# Reading a nanobody interface on an ABM domain-containing protein

The surface this nanobody covers, on an ABM domain-containing protein from Pseudomonadota, has two parts. One is a helical patch where methionines sit among polar and acidic residues. The other is a neighbouring loop that runs into a strand bearing a lysine and an arginine.

Target: MKEVTLIGLLTASLFSITAQAEVIEIATFKLNDGVTVEEFTPLDKAVEMQHVSQQPGFISREAAHGDNGEWLVVVHWETIEDAEASMNSFMTAEAAKEFMSHLDANTMSMKRYSK

Starting binder: QVQLQESGGGLVQPGSSLRLSCAASGFTFDDYYMHWVRQAPGKGPEWVSIINPDGGGTNYATSVKGRFSISRDNPSKTLYLQMNSLRPEDSAVYYCARTNPRADYWSFNPEHFDYRGQGTQVTVSS

A model of the two together, with the target as the first chain:
């Protein structure tokens, strides 16, 4: 068996997988009226520790808050497939339900960028 | 042509149940997140629920959690909303909408959804 056959399979696989750029995922939303940064911070940390950081392709996560209840989350993923898979399982994660119940879903948006 | 047709609304009493349907055509239904949105007269639209493409993951607005259940049947290209314990404040026109999970942008902001149907009226009156 020549190594050429294996190389041929690898090149076909690489061509089929074509470059998957690292993905930056930015989410913004407002907290519900009366929810403070102090109240939300442990919910945000729980989502990170119990779900997001455990997902395949996770690279890093940052959170920040602005004035007037605004919250920012930035997540880096190895691929868009990893980001998508994380979002699919996020909807059933227990920490995500508590997180979502303290924010105004109508204000939530997400944008993905490729590096 | 992308089509979404909502049905199943009606006039009911408080505490009643209704099941809404959304028939989809003109796109690969199985590839999309699906949403329910409602709009009461004189108010802006309100996001109600989301379901992921395979039906395994769902989420709800706080106002309907525990009472409403979203589901989908991908073979028949149909989205459902089971509404239990209906209240007067649930009265609205209900619309379904889609979002592409691979899109570079999507949100729960219902003012930016691409509505393709006429909606179905739900009226809960005492």
């Amino acid at each position: 068996m020549k190594e050429v056959t294996l190389i041929g399979l690898l090149t076909a696989s690489l061509f089929s997988i074509t470059a998957q750029a690292e993905v930056i995922e930015i989410a913004t939303f407002k907290l519900n009226d009366g929810v403070t940064v102090e109240e939300f911070t442990p919910l945000d940390k729980a989502v990170e520790m119990q779900h997001v950081s455990q997902q395949p392709g996770f690279i890093s996560r940052e959170a920040a808050h602005g004035d007037n209840g605004e919250w920012l989350v930035v997540v880096h993923w190895e691929t868009i497939e990893d980001a998508e898979a994380s979002m699919n399982s996020f909807m059933t994660a227990e920490a995500a339900k508590e997180f979502m119940s303290h924010l105004d879903a109508n204000t939530m948006s997400m944008k993905r960028y490729s590096k | 042509q992308v089509q979404l047709q909502e049905s199943g609304g009606g006039l009911v009493q408080p505490g009643s149940s209704l099941r809404l349907s959304c028939a989809a055509s003109g796109f690969t239904f199985d590839d999309y997140y699906m949403h329910w949105v409602r709009q009461a007269p004189g108010k802006g639209p309100e996001w109600v629920s989301i379901i992921n493409p395979d039906g395994g993951g769902t989420n709800y607005a706080t106002s309907v959690k525990g009472r409403f259940s979203i589901s989908r049947d991908n073979p028949s290209k149909t989205l459902y909303l089971q509404m239990n314990s209906l209240r007067p404040e649930d009265s609205a026109v209900y619309y379904c909408a889609r979002t592409n999970p691979r899109a570079d942008y999507w949100s729960f902001n219902p003012e930016h959804f691409d509505y393709r149907g006429q909606g179905t009226q739900v009226t809960v009156s005492s």

Numbering is sequential along each chain and follows no antibody scheme. All structures and outcomes here come from computation rather than measurement.

At the start, binder CDR3 residues Asp104, Trp106 and Phe108 pair backbone to backbone with target Arg112, Met110 and Met108. Binder Tyr33, Ile50 and Arg102 meet the helical patch, and framework Trp47 rests against target Ala105. Each mutant edits the incumbent, meaning the best binder so far.

## 1. N52H/P110S

Predicted affinity falls sharply after N52H/P110S, with the starting binder as reference. Binder Asn52 in CDR2 originally grazes target Asn88, while Pro110 in CDR3 leans on target Asn106. The mutant cannot be placed reliably, so there are no new contacts to interpret, and either edit could be responsible. Both are dropped.

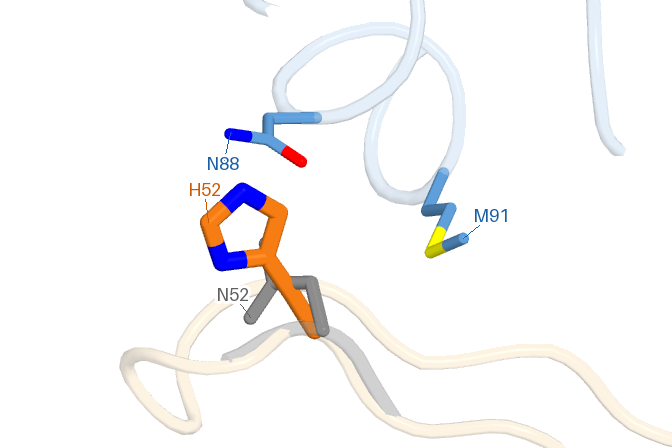
N52H overlaid on the earlier pose, with the old side chain gray, the new one orange, and target Asn88 and Met91 blue. Each close-up shows one of several predicted models, with close polar atoms joined by dashes; the discussion ignores those that don't recur across predictions.

## 2. F108N

Against the incumbent, F108N likely loses on binding by a wide margin. Binder Phe108 in CDR3 lies against target Met100, Ala105 and Met108, whereas the asparagine version yields no trustworthy pose. A small polar amide is presumably a poor substitute for a ring on this greasy patch. Phenylalanine stays.

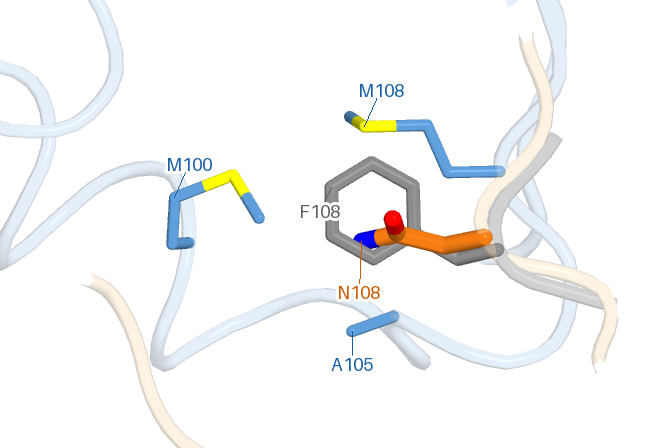
F108N with target Met100, Ala105 and Met108.

## 3. Y105E

Y105E is predicted to enhance affinity and becomes the incumbent. The tyrosine in CDR3 lies across target Ser109 and Lys111, and glutamate keeps only the lysine contact. Placing a negative charge beside a positive one plausibly outweighs the lost surface, although this model shows no salt bridge between them.

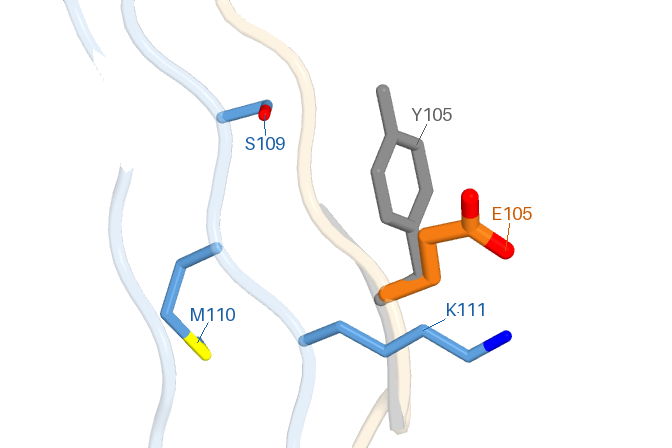
Y105E beside target Ser109, Met110 and Lys111.

## 4. N52G

Introduce N52G and you get a decline in predicted binding. In the incumbent, binder Asn52 now sits against target Asn88 and makes hydrogen bonds to it, including to its backbone. Glycine holds no steady contact, and binder Arg102 also loses its salt bridges to target Glu81 and Glu84. The amide seems to help seat the binder on the helical patch, and it is retained.

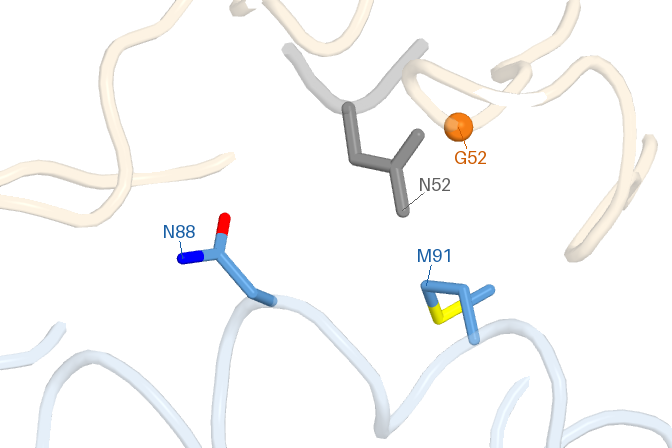
N52G near target Asn88 and Met91.

## 5. Y33V/W106F

Computed affinity after Y33V/W106F is greatly reduced. In CDR1, binder Tyr33 touches target Met87 and hydrogen-bonds to the Asn88 backbone, while valine contacts target Met91 instead. In CDR3, phenylalanine preserves the tryptophan's contacts with target Met87 and Met110, backbone pairing included.

Binder Asn52, Asn59 and Arg102 also lose interactions. The missing tyrosine hydroxyl is a tempting explanation, but the smaller ring at 106 could matter too. Neither edit is kept.

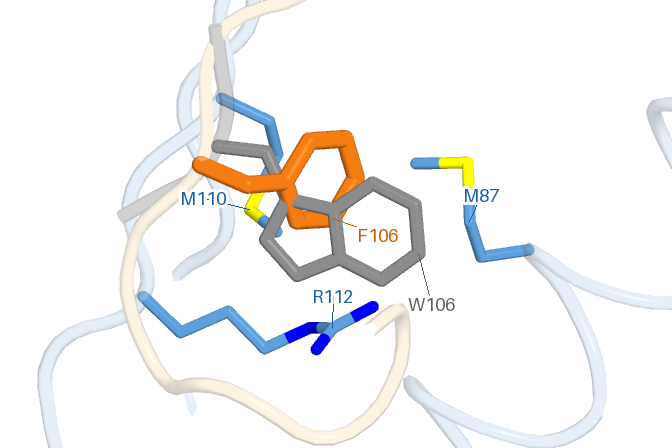
W106F with target Met87, Met110 and Arg112.

## 6. P53L

Relative to the incumbent, modelled affinity increases with P53L. The CDR2 proline only brushes target Asn88, whereas leucine rests against it and hydrogen-bonds to it through the binder backbone. Binder Tyr33 also gains packing with target Asn88 and Met91. Replacing proline frees a backbone NH and relaxes the loop's geometry, which may let this region settle closer. P53L carries forward.

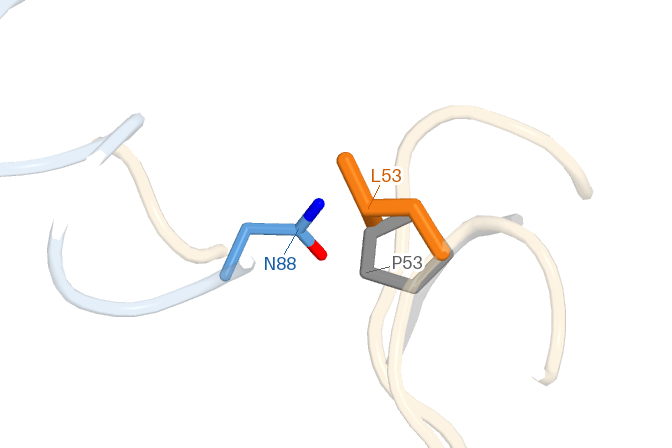
P53L next to target Asn88.

## 7. F108M/P110A

F108M/P110A likely beats the incumbent on binding, and both CDR3 edits are adopted. Like the phenylalanine before it, binder Met108 contacts target Ala105 and Met108 and pairs with the latter's backbone. Binder residue 110 skims target Asn106 as either proline or alanine. These contacts do not explain the gain. Flexible methionine might fit the patch more comfortably, but this mutant cannot separate the edits.

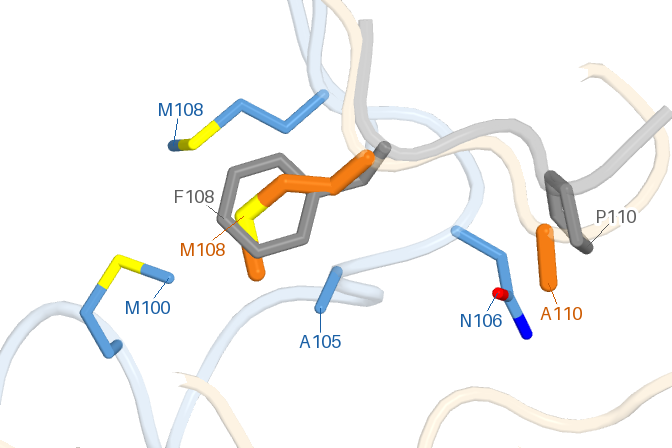
F108M/P110A with target Met100, Ala105, Asn106 and Met108.

## 8. M108S

The prediction classes M108S as affinity-lowering. Serine keeps the backbone pairing, hydrogen-bonds to the backbone of target Ala105 and touches target Asn106, but it gives up methionine's packing against target Ala105 and Met108.

Elsewhere, binder Trp47 and Pro101 gain contacts, while binder Tyr33 leaves target Met91 and binder Glu105 loses the salt bridge it has by now formed with target Lys111. Together with F108N, this suggests that position 108 needs nonpolar bulk more than an extra hydrogen bond. Methionine stays.

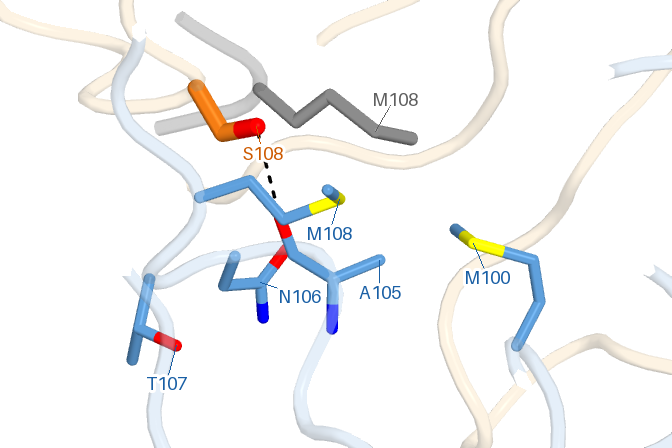
M108S among target Met100, Ala105, Asn106, Thr107 and Met108.

## 9. S107Q

Make the edit S107Q and predicted binding declines. Binder Ser107 in CDR3 has only glancing contact with target Met108 and Ser109. Glutamine lies more fully against that serine, but binder Tyr33 loses its contact with target Met91. The longer side chain may nudge the binder out of its preferred seating, and the edit is discarded.

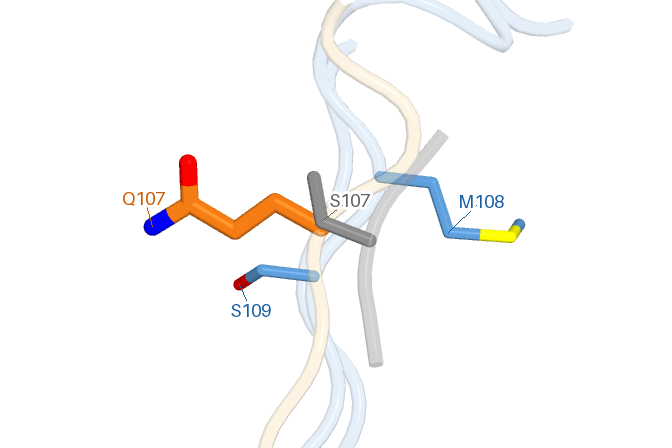
S107Q beside target Met108 and Ser109.

## 10. N52L

Expected affinity after N52L is much reduced. Binder Asn52 contacts target Asn88 and Met91 and hydrogen-bonds to the Asn88 backbone, while leucine keeps only the packing with Asn88. Binder Tyr33 and Ile50 also lose packing on the helical patch, though binder Trp47 gains some with target Asn106.

Leucine is roughly asparagine's shape but cannot form side-chain hydrogen bonds. As with glycine, the missing amide is a likely cause, and Asn52 remains.

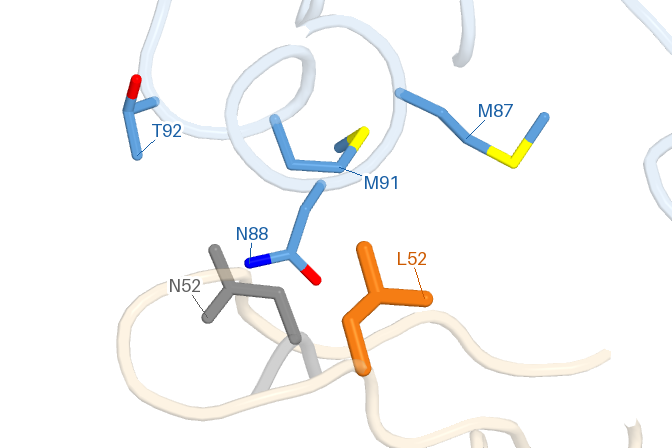
N52L with target Met87, Asn88, Met91 and Thr92.

## 11. S107T

Following S107T, predicted affinity rises above the incumbent's. Where serine makes only marginal contact, threonine sits against target Ser109 and hydrogen-bonds to the backbone of target Met108. Binder Pro101 also picks up target Met87. Unlike glutamine, threonine is short and beta-branched, so it may favor the extended backbone here while holding its hydroxyl in place. S107T joins the incumbent.

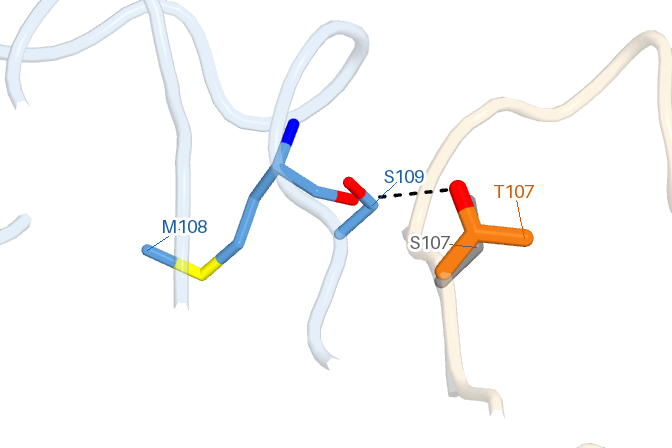
S107T beside target Met108 and Ser109.

## 12. G57D

G57D likely loses heavily to the incumbent on binding. Binder Gly57 in CDR2 lies at the fringe of target Met91 and Thr92, and aspartate makes firmer contact with Thr92. However, binder Asn52 and Leu53 lose hydrogen bonds to target Asn88, and binder Tyr33 leaves target Met91. The added bulk, the charge or the loss of glycine's flexibility may displace the loop. Glycine is kept.

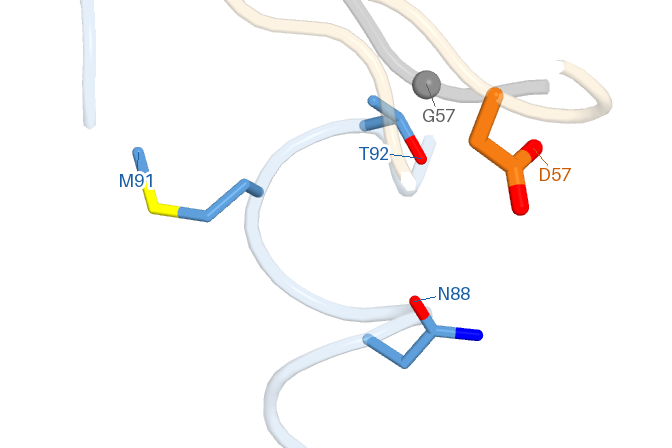
G57D near target Asn88, Met91 and Thr92.

## 13. R102K/W106K

R102K/W106K is computed to be strongly affinity-lowering. In the incumbent's CDR3, Arg102 forms a salt bridge with target Glu84, and Trp106 covers target Met87 and Met108 while pairing with the target Met110 backbone. No dependable pose emerges for the mutant. Putting a charge among methionines looks harsher than exchanging one cation for another, but neither edit is tested alone. Both are rejected.

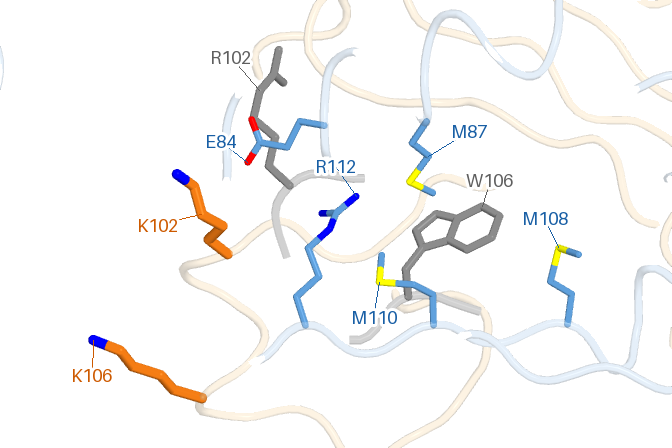
R102K/W106K overlaid on the earlier pose, with target Glu84, Met87, Met108, Met110 and Arg112.

## 14. N109P

Introduce N109P and the result is a steep drop in modelled binding. Either residue at this CDR3 position only skirts target Asn106 and Met108, so the effect looks indirect. Binder Thr107 loses its hydrogen bond to target Met108, binder Trp106 loses contact with the same residue, and binder Pro101 leaves target Met87.

New contacts from binder Arg102 to target Glu81 and from binder Met108 to target Asn106 do not compensate. Proline's restricted backbone probably distorts the adjoining paired segment, and Asn109 stays.

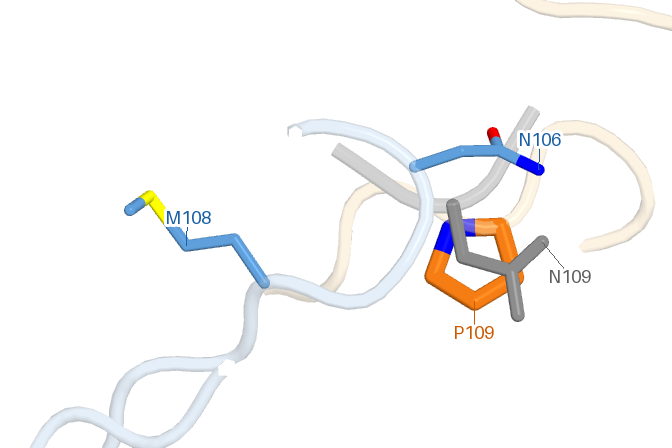
N109P near target Asn106 and Met108.

## 15. Y33E/T58G

Predicted affinity after Y33E/T58G is far lower. Binder Tyr33 spreads over target Met87, Asn88 and Met91 and hydrogen-bonds to the backbones of the first two, whereas glutamate scarcely reaches Met87. Binder Pro101 loses that methionine too. Binder residue 58 in CDR2 grazes target Met91 before and after.

The contacts point toward the lost tyrosine, though glycine could also loosen CDR2. The incumbent stands.

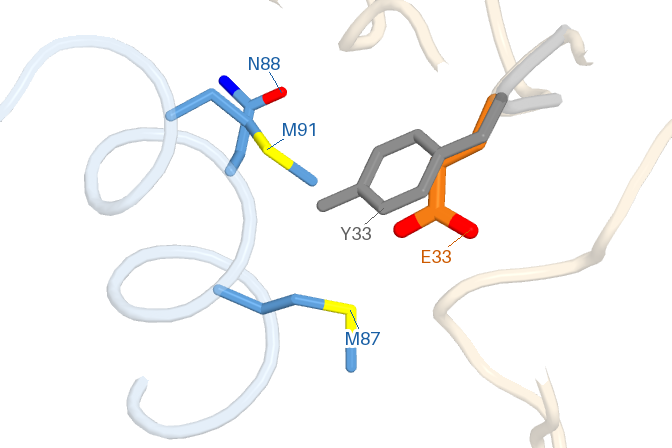
Y33E with target Met87, Asn88 and Met91.

## 16. A103Q

With A103Q, computed affinity stays at about the incumbent's level. Alanine and glutamine at this CDR3 position both make only faint contact with target Met110 and Arg112. The extra atoms apparently find no partner, and alanine is retained.

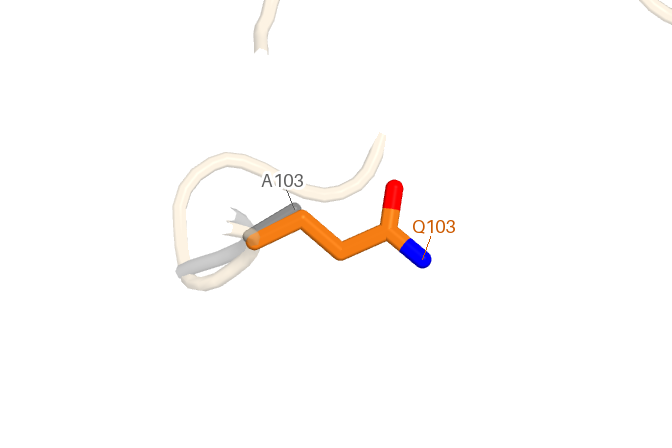
A103Q, with no target residue close enough to be drawn.

## 17. A110P

A110P likely ties with the incumbent on binding, so alanine stays. Binder Ala110 now makes a backbone hydrogen bond to target Asn106, which proline trades for packing against the same residue. Because this reverses P110A with little effect, it suggests that F108M supplies the gain in mutant 7, although the background now includes S107T.

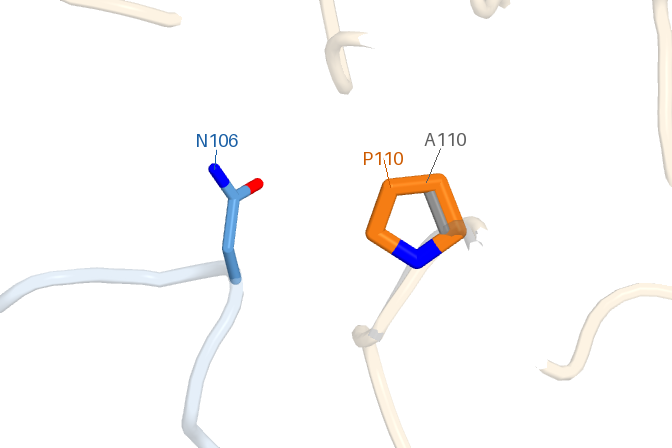
A110P next to target Asn106.

## The resulting binder

The best design is mutant 11, which carries P53L/Y105E/S107T/F108M/P110A. It is predicted to bind far better than the start, and its interface is modelled with confidence.

Final binder: QVQLQESGGGLVQPGSSLRLSCAASGFTFDDYYMHWVRQAPGKGPEWVSIINLDGGGTNYATSVKGRFSISRDNPSKTLYLQMNSLRPEDSAVYYCARTNPRADEWTMNAEHFDYRGQGTQVTVSS

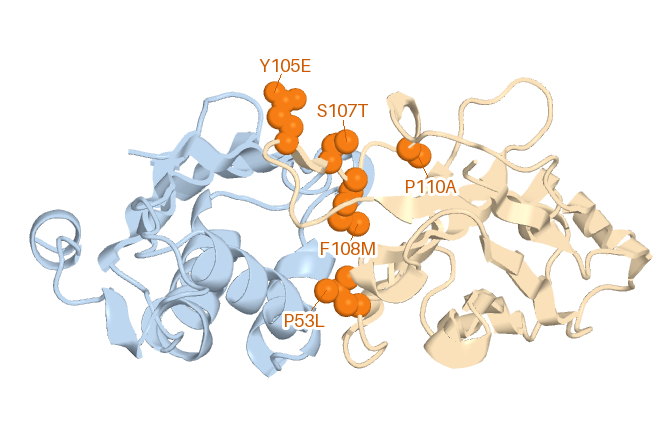
The whole final complex, with the target pale blue, the binder pale orange and the side chains that differ from the start as orange spheres.

## What this target wants from a binder

Along the target's loop and strand, the predictions favor a CDR3 that pairs through the backbone at binder positions 104, 106 and 108. The preferred side chains are glutamate at 105 beside target Lys111, compact threonine at 107, and a sizeable nonpolar residue such as methionine at 108. Binder Trp106 against the target methionines and binder Arg102 opposite target Glu84 are worth keeping, though each is changed only alongside another edit.

On the helical patch, the models favor surrounding target Asn88 with binder Asn52, Leu53 and Tyr33, which combine hydrogen bonds with close packing. The evidence for the tyrosine also comes from paired edits. Binder positions 103 and 110 look more forgiving, accepting glutamine and proline respectively in place of alanine.

In the binder, the predictions argue against small polar residues at 108, losing the amide at 52, glutamine at 107, aspartate at 57 and proline at 109. Several of those edits gain a contact while breaking others, so judge each one by what happens across the whole interface.